The starting design is an antibody Fv, and it sits with loops from both its heavy chain (HC) and light chain (LC) against Endonuclease III from a Candidatus Bathyarchaeota archaeon. All structures and binding outcomes here are computed, with no experiment behind them.

Target: MIPIDRHINRIAHRTGIVEGNAGYDEVRRRLEEAADEDQYLDIHLALIQFGREICRARNPRCSECFLRDLCPTFQERQEKNAANEIGAAAGI

Starting design: VH: QVQLVESGGGVVQPGRSLRLSCAASGFTVSYNSIHWVRQAPGKGLEWVAVIGGLIRFSSYIESVKGRFTISRDNSKNTLYLQMNSLRVEDTAVYYCALRRFLGDPSSYNWGQGTLVTVSS VL: DVVMTQSPLSLAVTLGQPASISCRSTQSLLDDDGDTDLNWFQQRPGQSPRRLIYKASNRDSGVPDRFSGSESGTDFTLKISRVEAEDVGLYYCMQDLQKPYTFGQGTKVEIK

Co-folded model of the target and the binder:
């Protein structure tokens, strides 16, 4: 009942909601098992909007993301920035 | 309409276990990141842990790793904090706190807290 | 870990006068988007904490405009332009850039 479009698919894989090469049906089941059926339409529309505005294909706004606290993509970005700052300081 | 209610606090001896509950209403715990924050009597706030909703990871402060475990029962819309091998320094009011699901500005909703006292 | 240091730890203010609380972090709180991940919380006596300010300077919904936040590097300031009786309580800064998330020690605001 929750259709999986390109936005929702990107969100699910980028954030670690699903792992590996998870298919369309696995993404749908993962989202549906976490919700009641009367919420499916609202969740679908909200996740599409979230993918357009926050978890965008280009230049995601991870600072504003409700998944930020545990999102592996955000954590990797912060680790890279910390490493770059240490390298720059060391290269005085 | 969003409400968080902690329960399960009490007085226990060091080395024992206690399980706290965070019952949620007005939102679904299964989609949202929920945090535990504690405050020792007369002391400041200390962030303890976070459990992800859709993301099935958790993260804890070093002093409680291996002793505290967050879990979730989606059918009861409830989070649990299992606290094992309790120490006197774990004495605190424990709060659960919520960041809202998407479309809402990042905001924290806090429960009223439950007191855990660890003493002989 | 990021250490957050508040001053003063206690502040007595006359009603209607300004109050200022400082917070310093041991490292930058800028995230990848250029936002500063610094929050201010208020805890009134006998109540749970409430967030006042996020991203260093943005007021949460329903927070009076007498509260404002500012930043300069790793130094942060919460200001109350005219203290009211309801502003009594504890105030905490908190960083949520890097786990573990950490709070300052707290500042107790009292009316003298």
């Amino acid at each position: 009942m929750i259709p999986i479009d390109r936005h929702i698919n990107r969100i699910a894989h980028r954030t670690g909601i699903v792992e590996g090469n998870a298919g369309y049906d696995e993404v749908r089941r993962r989202l549906e098992e976490a919700a009641d059926e009367d919420q499916y339409l609202d969740i679908h529309l909200a996740l599409i909007q979230f993918g357009r505005e926050i978890c965008r294909a280009r230049n995601p706004r991870c600072s504003e993301c409700f998944l930020r606290d545990l999102c592996p993509t955000f954590q990797e970005r912060q680790e890279k920035n910390a490493a770059n700052e240490i390298g720059a300081a060391a290269g005085i | 309409q969003v409400q968080l209610v902690e329960s399960g606090g009490g007085v226990v001896q060091p080395g024992r276990s206690l399980r706290l509950s965070c019952a949620a209403s007005g939102f679904t715990v299964s989609y949202n990141s929920i945090h535990w924050v504690r405050q020792a009597p007369g002391k400041g706030l200390e962030w303890v842990a976070v459990i992800g909703g859709l993301i099935r990871f958790s993260s804890y402060i070093e002093s409680v790793k291996g002793r505290f475990t967050i879990s979730r029962d989606n059918s009861k819309n409830t989070l649990y904090l299992q606290m094992n091998s309790l120490r006197v320094e774990d004495t605190a009011v424990y709060y659960c706190a919520l960041r809202r699901f998407l479309g809402d500005p990042s905001s924290y909703n806090w429960g009223q807290g439950t007191l855990v006292t660890v003493s002989s | 870990d990021v250490v957050m240091t508040q001053s003063p730890l206690s502040l007595a203010v006359t009603l209607g006068q300004p109050a200022s609380i400082s917070c310093r972090s041991t490292q930058s709180l800028l995230d990848d988007d250029g936002d500063t991940d610094l929050n201010w919380f208020q805890q009134r006596p006998g109540q749970s904490p409430r967030r006042l300010i996020y991203k260093a300077s943005n007021r949460d919904s329903g927070v009076p405009d007498r509260f404002s936040g500012s930043e300069s590097g790793t130094d942060f300031t919460l200001k109350i332009s005219r203290v009211e009786a309801e502003d009594v309580g504890l105030y905490y800064c908190m960083q949520d850039l890097q786990k573990p998330y950490t709070f300052g020690q707290g500042t107790k605001v009292e009316i003298k």

Numbering runs sequentially along each chain, without an antibody scheme. HC Y31, L54, I55 and L102 cover largely hydrophobic parts of the target. The LC side is more polar, forming salt bridges with target E64, R68 and R77. Each round alters the parent, the best design so far.

## Round 1: HC 56

The swap is R to N at HC position 56, where arginine lies near the similarly charged target R30. It appears to impair predicted binding severely. No reliable pose emerges, so the contacts cannot explain why removing an apparent repulsion hurts.

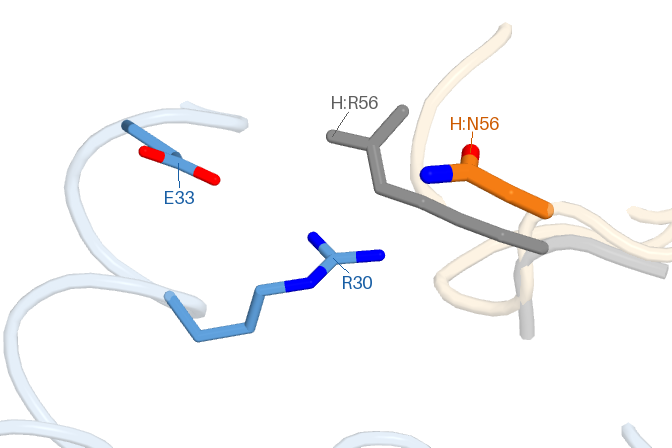
R to N at HC position 56 near target R30 and E33, with the old side chain gray, the new one orange and target residues blue. Dashes in these pictures mark polar contacts in a single prediction; only those that persist from model to model count as bonds in the text.

## Round 2: HC 51 and 59

I to L at HC position 51 comes with S to G at HC position 59. The isoleucine grazes target L70, and the serine has no steady partner. This variant should bind far less tightly than the parent, by prediction. Its placement is uncertain, and either swap might disturb the loop's shape.

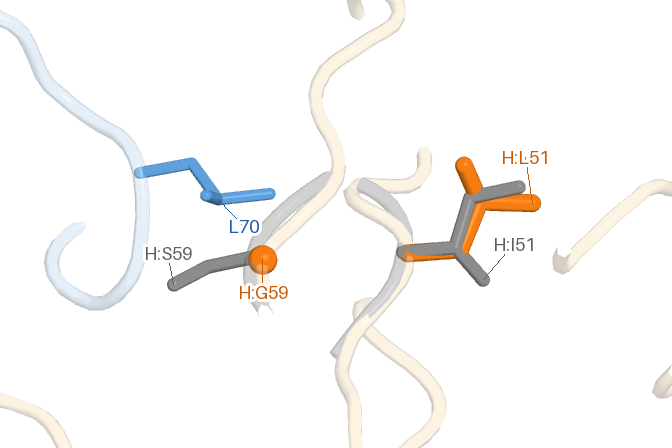
I to L at HC position 51 and S to G at HC position 59, with target L70.

## Round 3: HC 54

L to E at HC position 54 replaces a leucine that rests against target I17, L31 and A34 and hydrogen-bonds through its backbone to target R30. With this swap, the modelled complex seems much more loosely bound. The pose is unresolved, but a charge probably suits this greasy patch poorly.

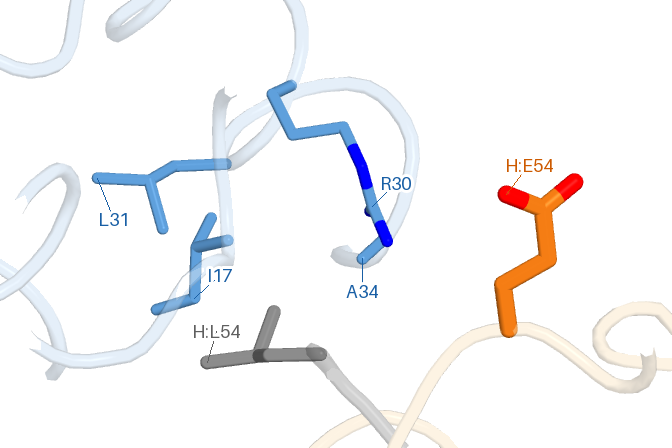
L to E at HC position 54, with target I17, R30, L31 and A34.

## Round 4: HC 50

V to M at HC position 50 changes a residue lying against target L70. According to the prediction, the variant binds far worse than the parent. It has no dependable pose; the longer methionine may simply lack room.

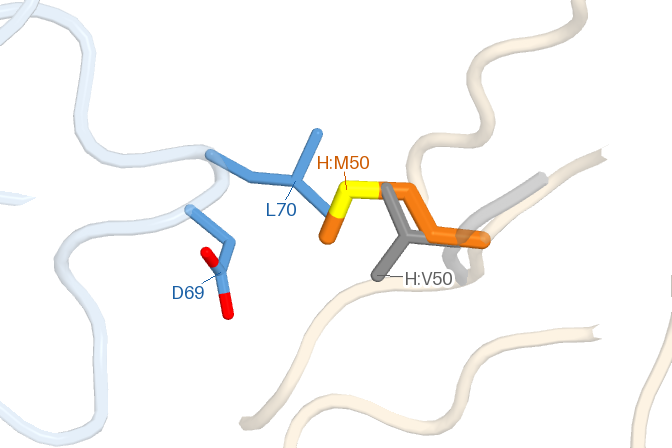
V to M at HC position 50, with target D69 and L70.

## Round 5: HC 55

I to M at HC position 55 alters a contact with target T15, L67 and L70. Following the swap, the binder is expected to bind about as tightly as the parent, which is kept. Methionine reaches the same residues, suggesting that either hydrophobic side chain serves here.

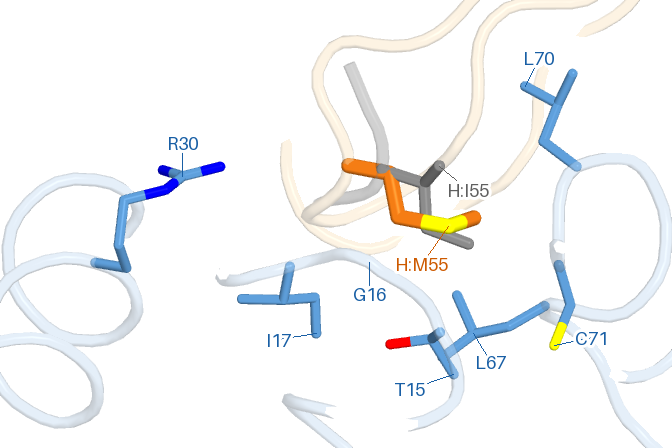
I to M at HC position 55, with target T15, L67, L70 and their neighbours.

## Round 6: HC 33 and 55

S to I at HC position 33, where serine brushes target F66 and D69, joins I to M at HC position 55, over target T15, L67 and L70. Once both are introduced, the predicted interaction weakens sharply, leaving no trustworthy pose. Since the methionine alone is tolerated, added bulk at HC position 33 is the likelier cause.

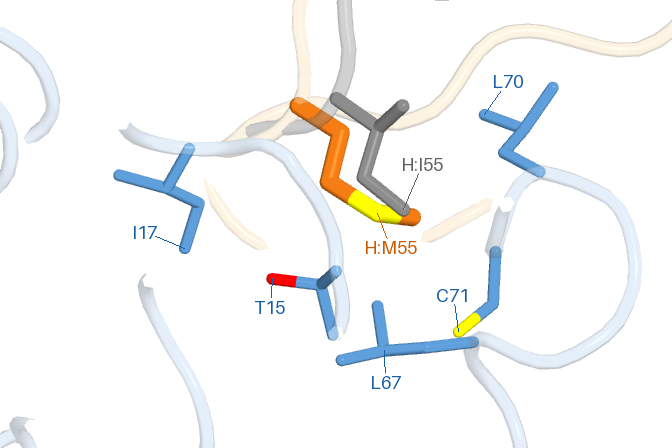
I to M at HC position 55, with target T15, I17, L67, L70 and C71.

## Round 7: HC 54 and 102

L to P at HC position 54 accompanies L to D at HC position 102. The first leucine meets target I17, L31 and A34, and the second meets target A46, L47, F50 and F66. The pair appears to impair computed binding greatly, and the binder's placement is unclear. Proline may distort its loop and aspartate may resist burial, but their effects cannot be separated.

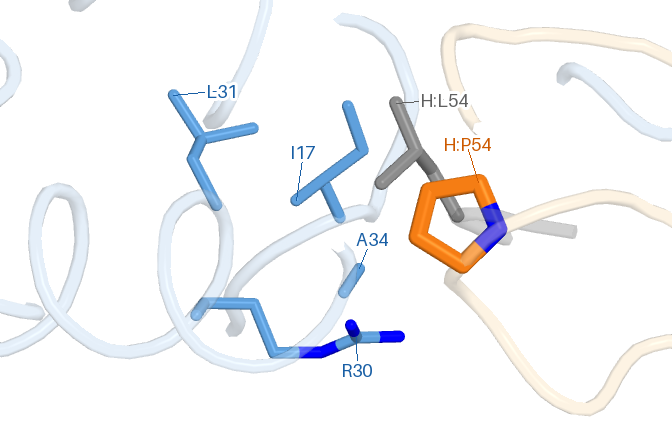
L to P at HC position 54, with target I17, R30, L31 and A34.

## Round 8: LC 99

K to Y at LC position 99 replaces a lysine that lies along target D69 and hydrogen-bonds to its backbone. In the model, this variant should bind much less tightly than the parent. No clear pose results; perhaps a rigid ring cannot reproduce lysine's flexible reach.

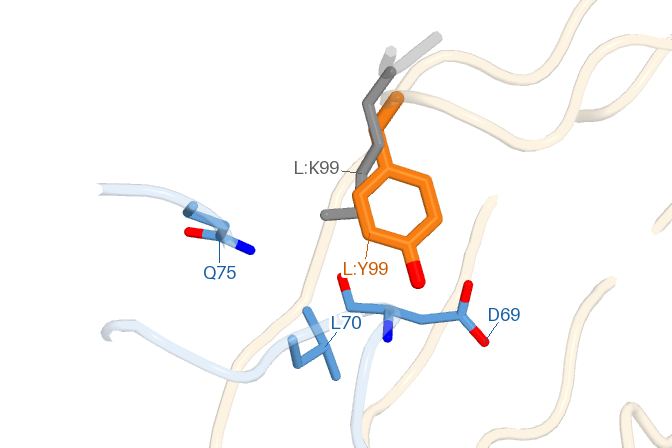
K to Y at LC position 99, with target D69, L70 and Q75.

## Round 9: HC 101

F to T at HC position 101 removes a ring that leans on target F66. With threonine, the predicted complex seems more tightly bound, and this variant becomes the parent.

HC T101 only skims target F66. Elsewhere, LC L97 gains contact with target Q78, while HC F57 eases off target L70. A smaller residue may let the binder settle differently, though the local contacts do not explain the gain.

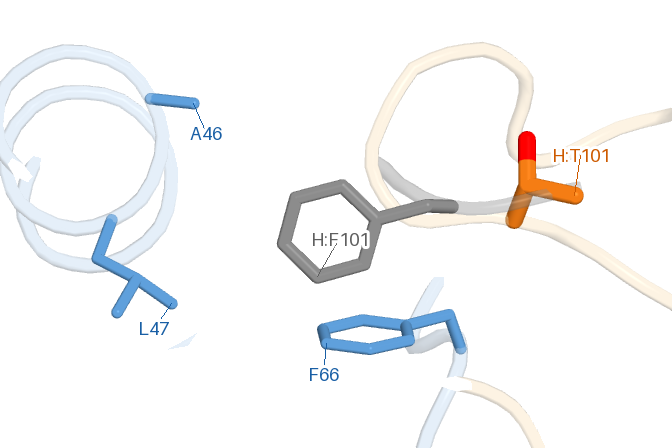
F to T at HC position 101, with target A46, L47 and F66.

## Round 10: HC 101

T to Y at HC position 101 replaces the threonine that skims target F66. The prediction has this variant binding worse than the parent. Tyrosine makes similarly little contact, while neighbouring HC L102 loses target L47 and F50. In this background, the ring may nudge that leucine out of place.

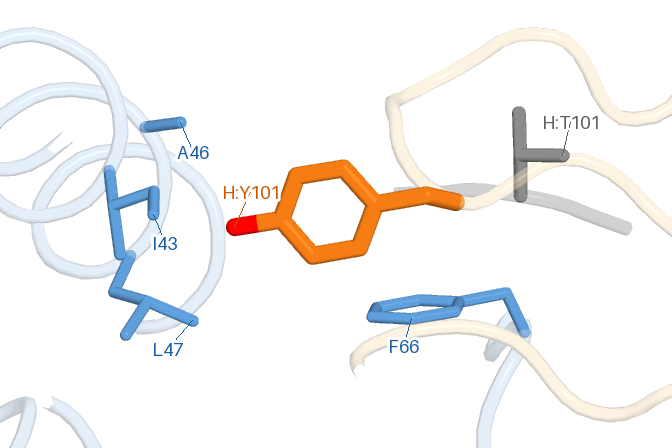
T to Y at HC position 101, with target I43, A46, L47 and F66.

## Round 11: HC 100 and 102

R to Q at HC position 100 is paired with L to F at HC position 102. The arginine touches target E64 and F66 and hydrogen-bonds to the target S63 backbone; the leucine covers target A46, L47, F50 and F66. Following these swaps, the binder is expected to bind less tightly.

Glutamine bonds to the backbones of target E64 and F66, and phenylalanine misses target F50. Either the lost charge or the altered packing could be responsible.

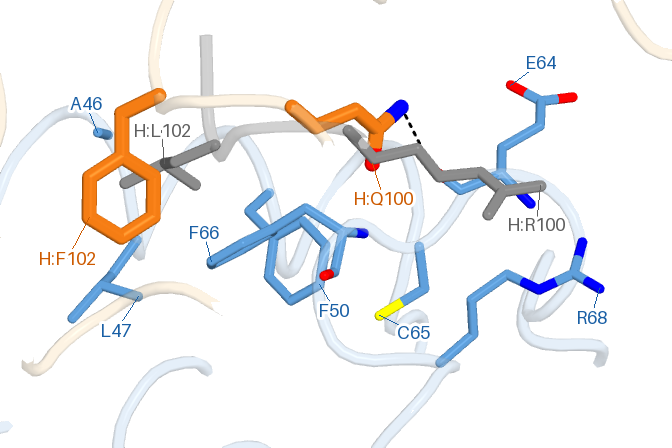
R to Q at HC position 100 and L to F at HC position 102, with target A46, L47, F50, E64 and F66.

## Round 12: HC 102

L to Y at HC position 102 again changes the residue covering target A46, L47, F50 and F66. Once tyrosine is introduced, the computed interaction weakens drastically. No convincing pose is found; a large ring with a polar tip probably fits this hydrophobic patch badly.

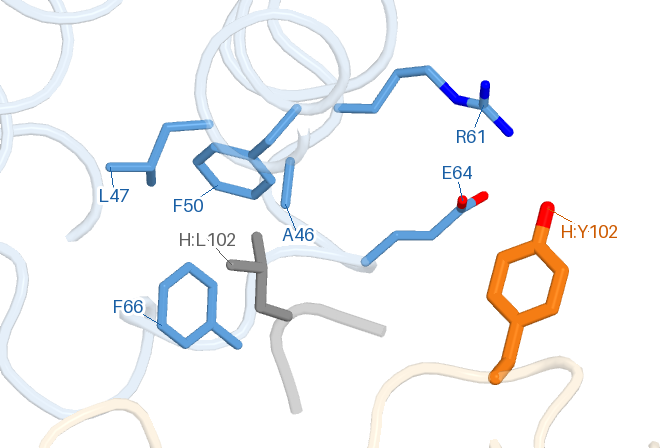
L to Y at HC position 102, with target A46, L47, F50 and F66.

## Round 13: LC 37

D to F at LC position 37 replaces an aspartate salt-bridged to target R68. The swap appears to improve predicted binding, and it is carried forward.

Phenylalanine nestles against target S63, R68 and F74. LC D31 also loses its salt bridge to target R68, but HC R100 gains one to target E64, and HC R99 gains a hydrogen bond to the target C65 backbone. Broader packing and these new bonds plausibly outweigh the lost charge pairs.

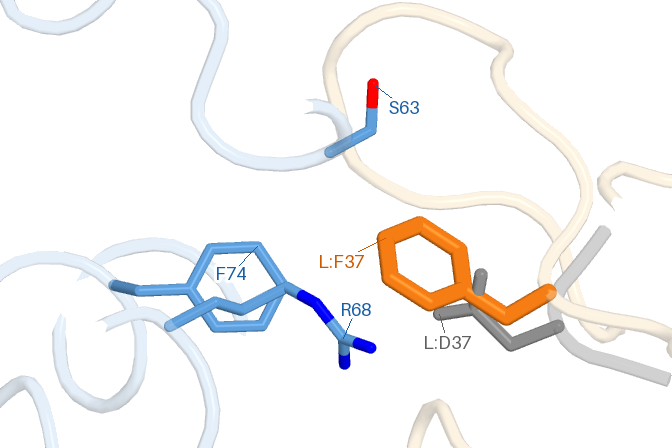
D to F at LC position 37, with target S63, R68 and F74.

## Round 14: HC 99

R to Q at HC position 99 changes an arginine that lies near target R68, pairs with target D69 and bonds to the target C65 backbone. This variant should, by computation, bind far less tightly than the parent. Glutamine hardly reaches target D69, suggesting that arginine's length and charge matter more than any repulsion from target R68.

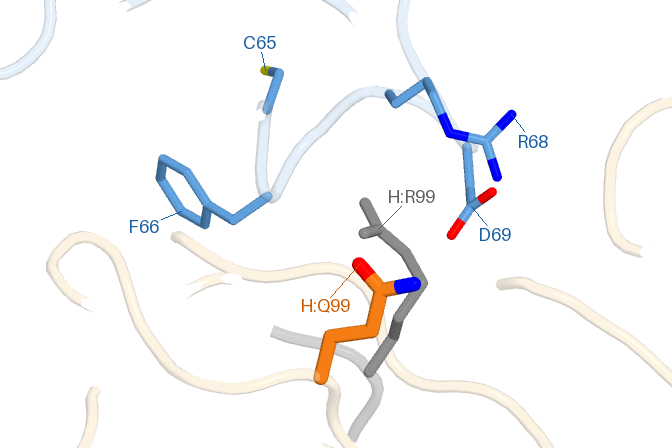
R to Q at HC position 99, with target C65, F66, R68 and D69.

## Round 15: HC 102

L to V at HC position 102 shortens the side chain facing target A46, L47, F50 and F66. With valine, the modelled complex seems far more loosely bound. Valine merely grazes target E64, and HC S30 and Y31 lose their hydrogen bonds to the target backbone. The whole binder apparently shifts, as though leucine serves as an anchor.

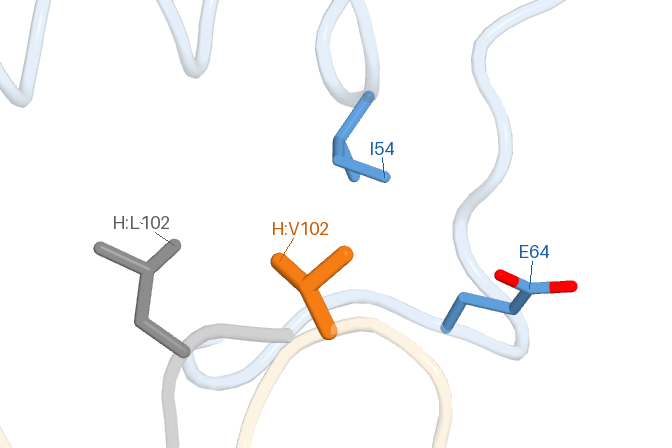
L to V at HC position 102, with the parent laid onto the variant's pose beside target I54 and E64.

## Round 16: LC 96

D to Y at LC position 96 replaces a residue that holds target R68 by a salt bridge and a hydrogen bond from its own backbone. According to the prediction, the variant binds much worse than the parent. Its pose is doubtful, but lost charge and added bulk are both plausible causes.

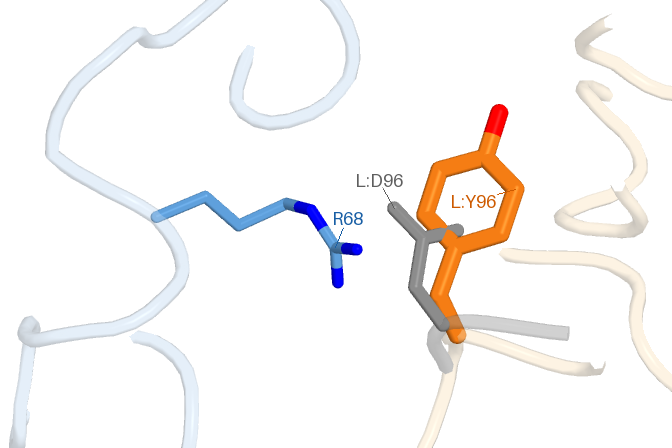
D to Y at LC position 96, with target R68.

## Round 17: HC 57 and 101

F to D at HC position 57 comes with T to Y at HC position 101. The phenylalanine lightly touches target E19 and L70, as the threonine does target F66. Following both swaps, the binder is predicted to bind more tightly, and it becomes the parent.

HC D57 sits against target L70, HC I55 gains target C71, and HC Y101 still only brushes target F66. Tyrosine alone is unfavourable in an earlier parent, but neither swap is isolated in this one, so the gain belongs to the pair.

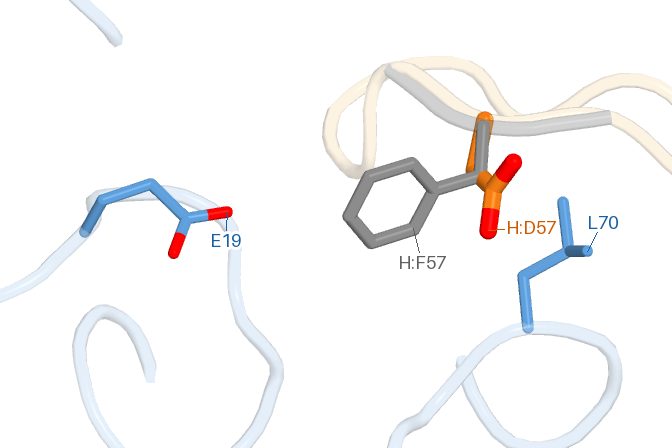
F to D at HC position 57, with target E19 and L70.

## What the target wants

The best design overall is: VH: QVQLVESGGGVVQPGRSLRLSCAASGFTVSYNSIHWVRQAPGKGLEWVAVIGGLIRDSSYIESVKGRFTISRDNSKNTLYLQMNSLRVEDTAVYYCALRRYLGDPSSYNWGQGTLVTVSS VL: DVVMTQSPLSLAVTLGQPASISCRSTQSLLDDDGDTFLNWFQQRPGQSPRRLIYKASNRDSGVPDRFSGSESGTDFTLKISRVEAEDVGLYYCMQDLQKPYTFGQGTKVEIK

It carries F to D at HC position 57, F to Y at HC position 101 and D to F at LC position 37. Its interface is confidently modelled, and its predicted binding is far better than the starting design's.

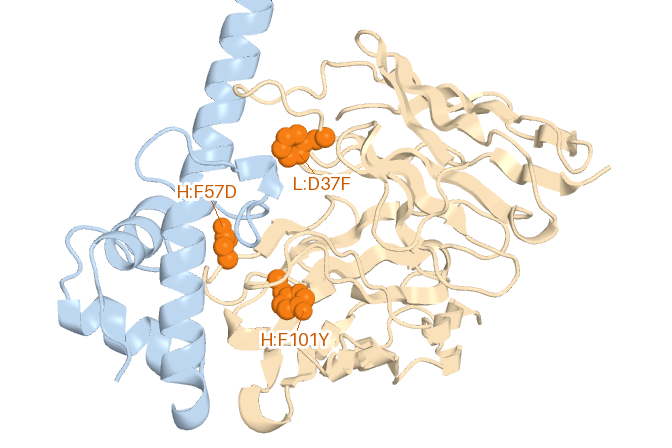
The whole final complex, with the target pale blue, the binder pale orange and side chains that differ from the start as orange spheres.

On the target's hydrophobic patches, the predictions favor closely fitted aliphatic side chains: leucine at HC positions 54 and 102, valine at HC position 50, and isoleucine or methionine at HC position 55. Around target R68 and D69, they favor complementary charges from HC R99, LC D96 and LC K99, with phenylalanine at LC position 37 extending the packing to target F74. HC D57 and Y101 are favored together.

The predictions argue against acids on the leucine patches, smaller or aromatic replacements for HC L102, and extra bulk at HC position 50 and probably HC position 33. They also favor keeping HC R56 and R99 despite nearby positive charges, since in the final model these arginines pair with target E33 and D69, respectively.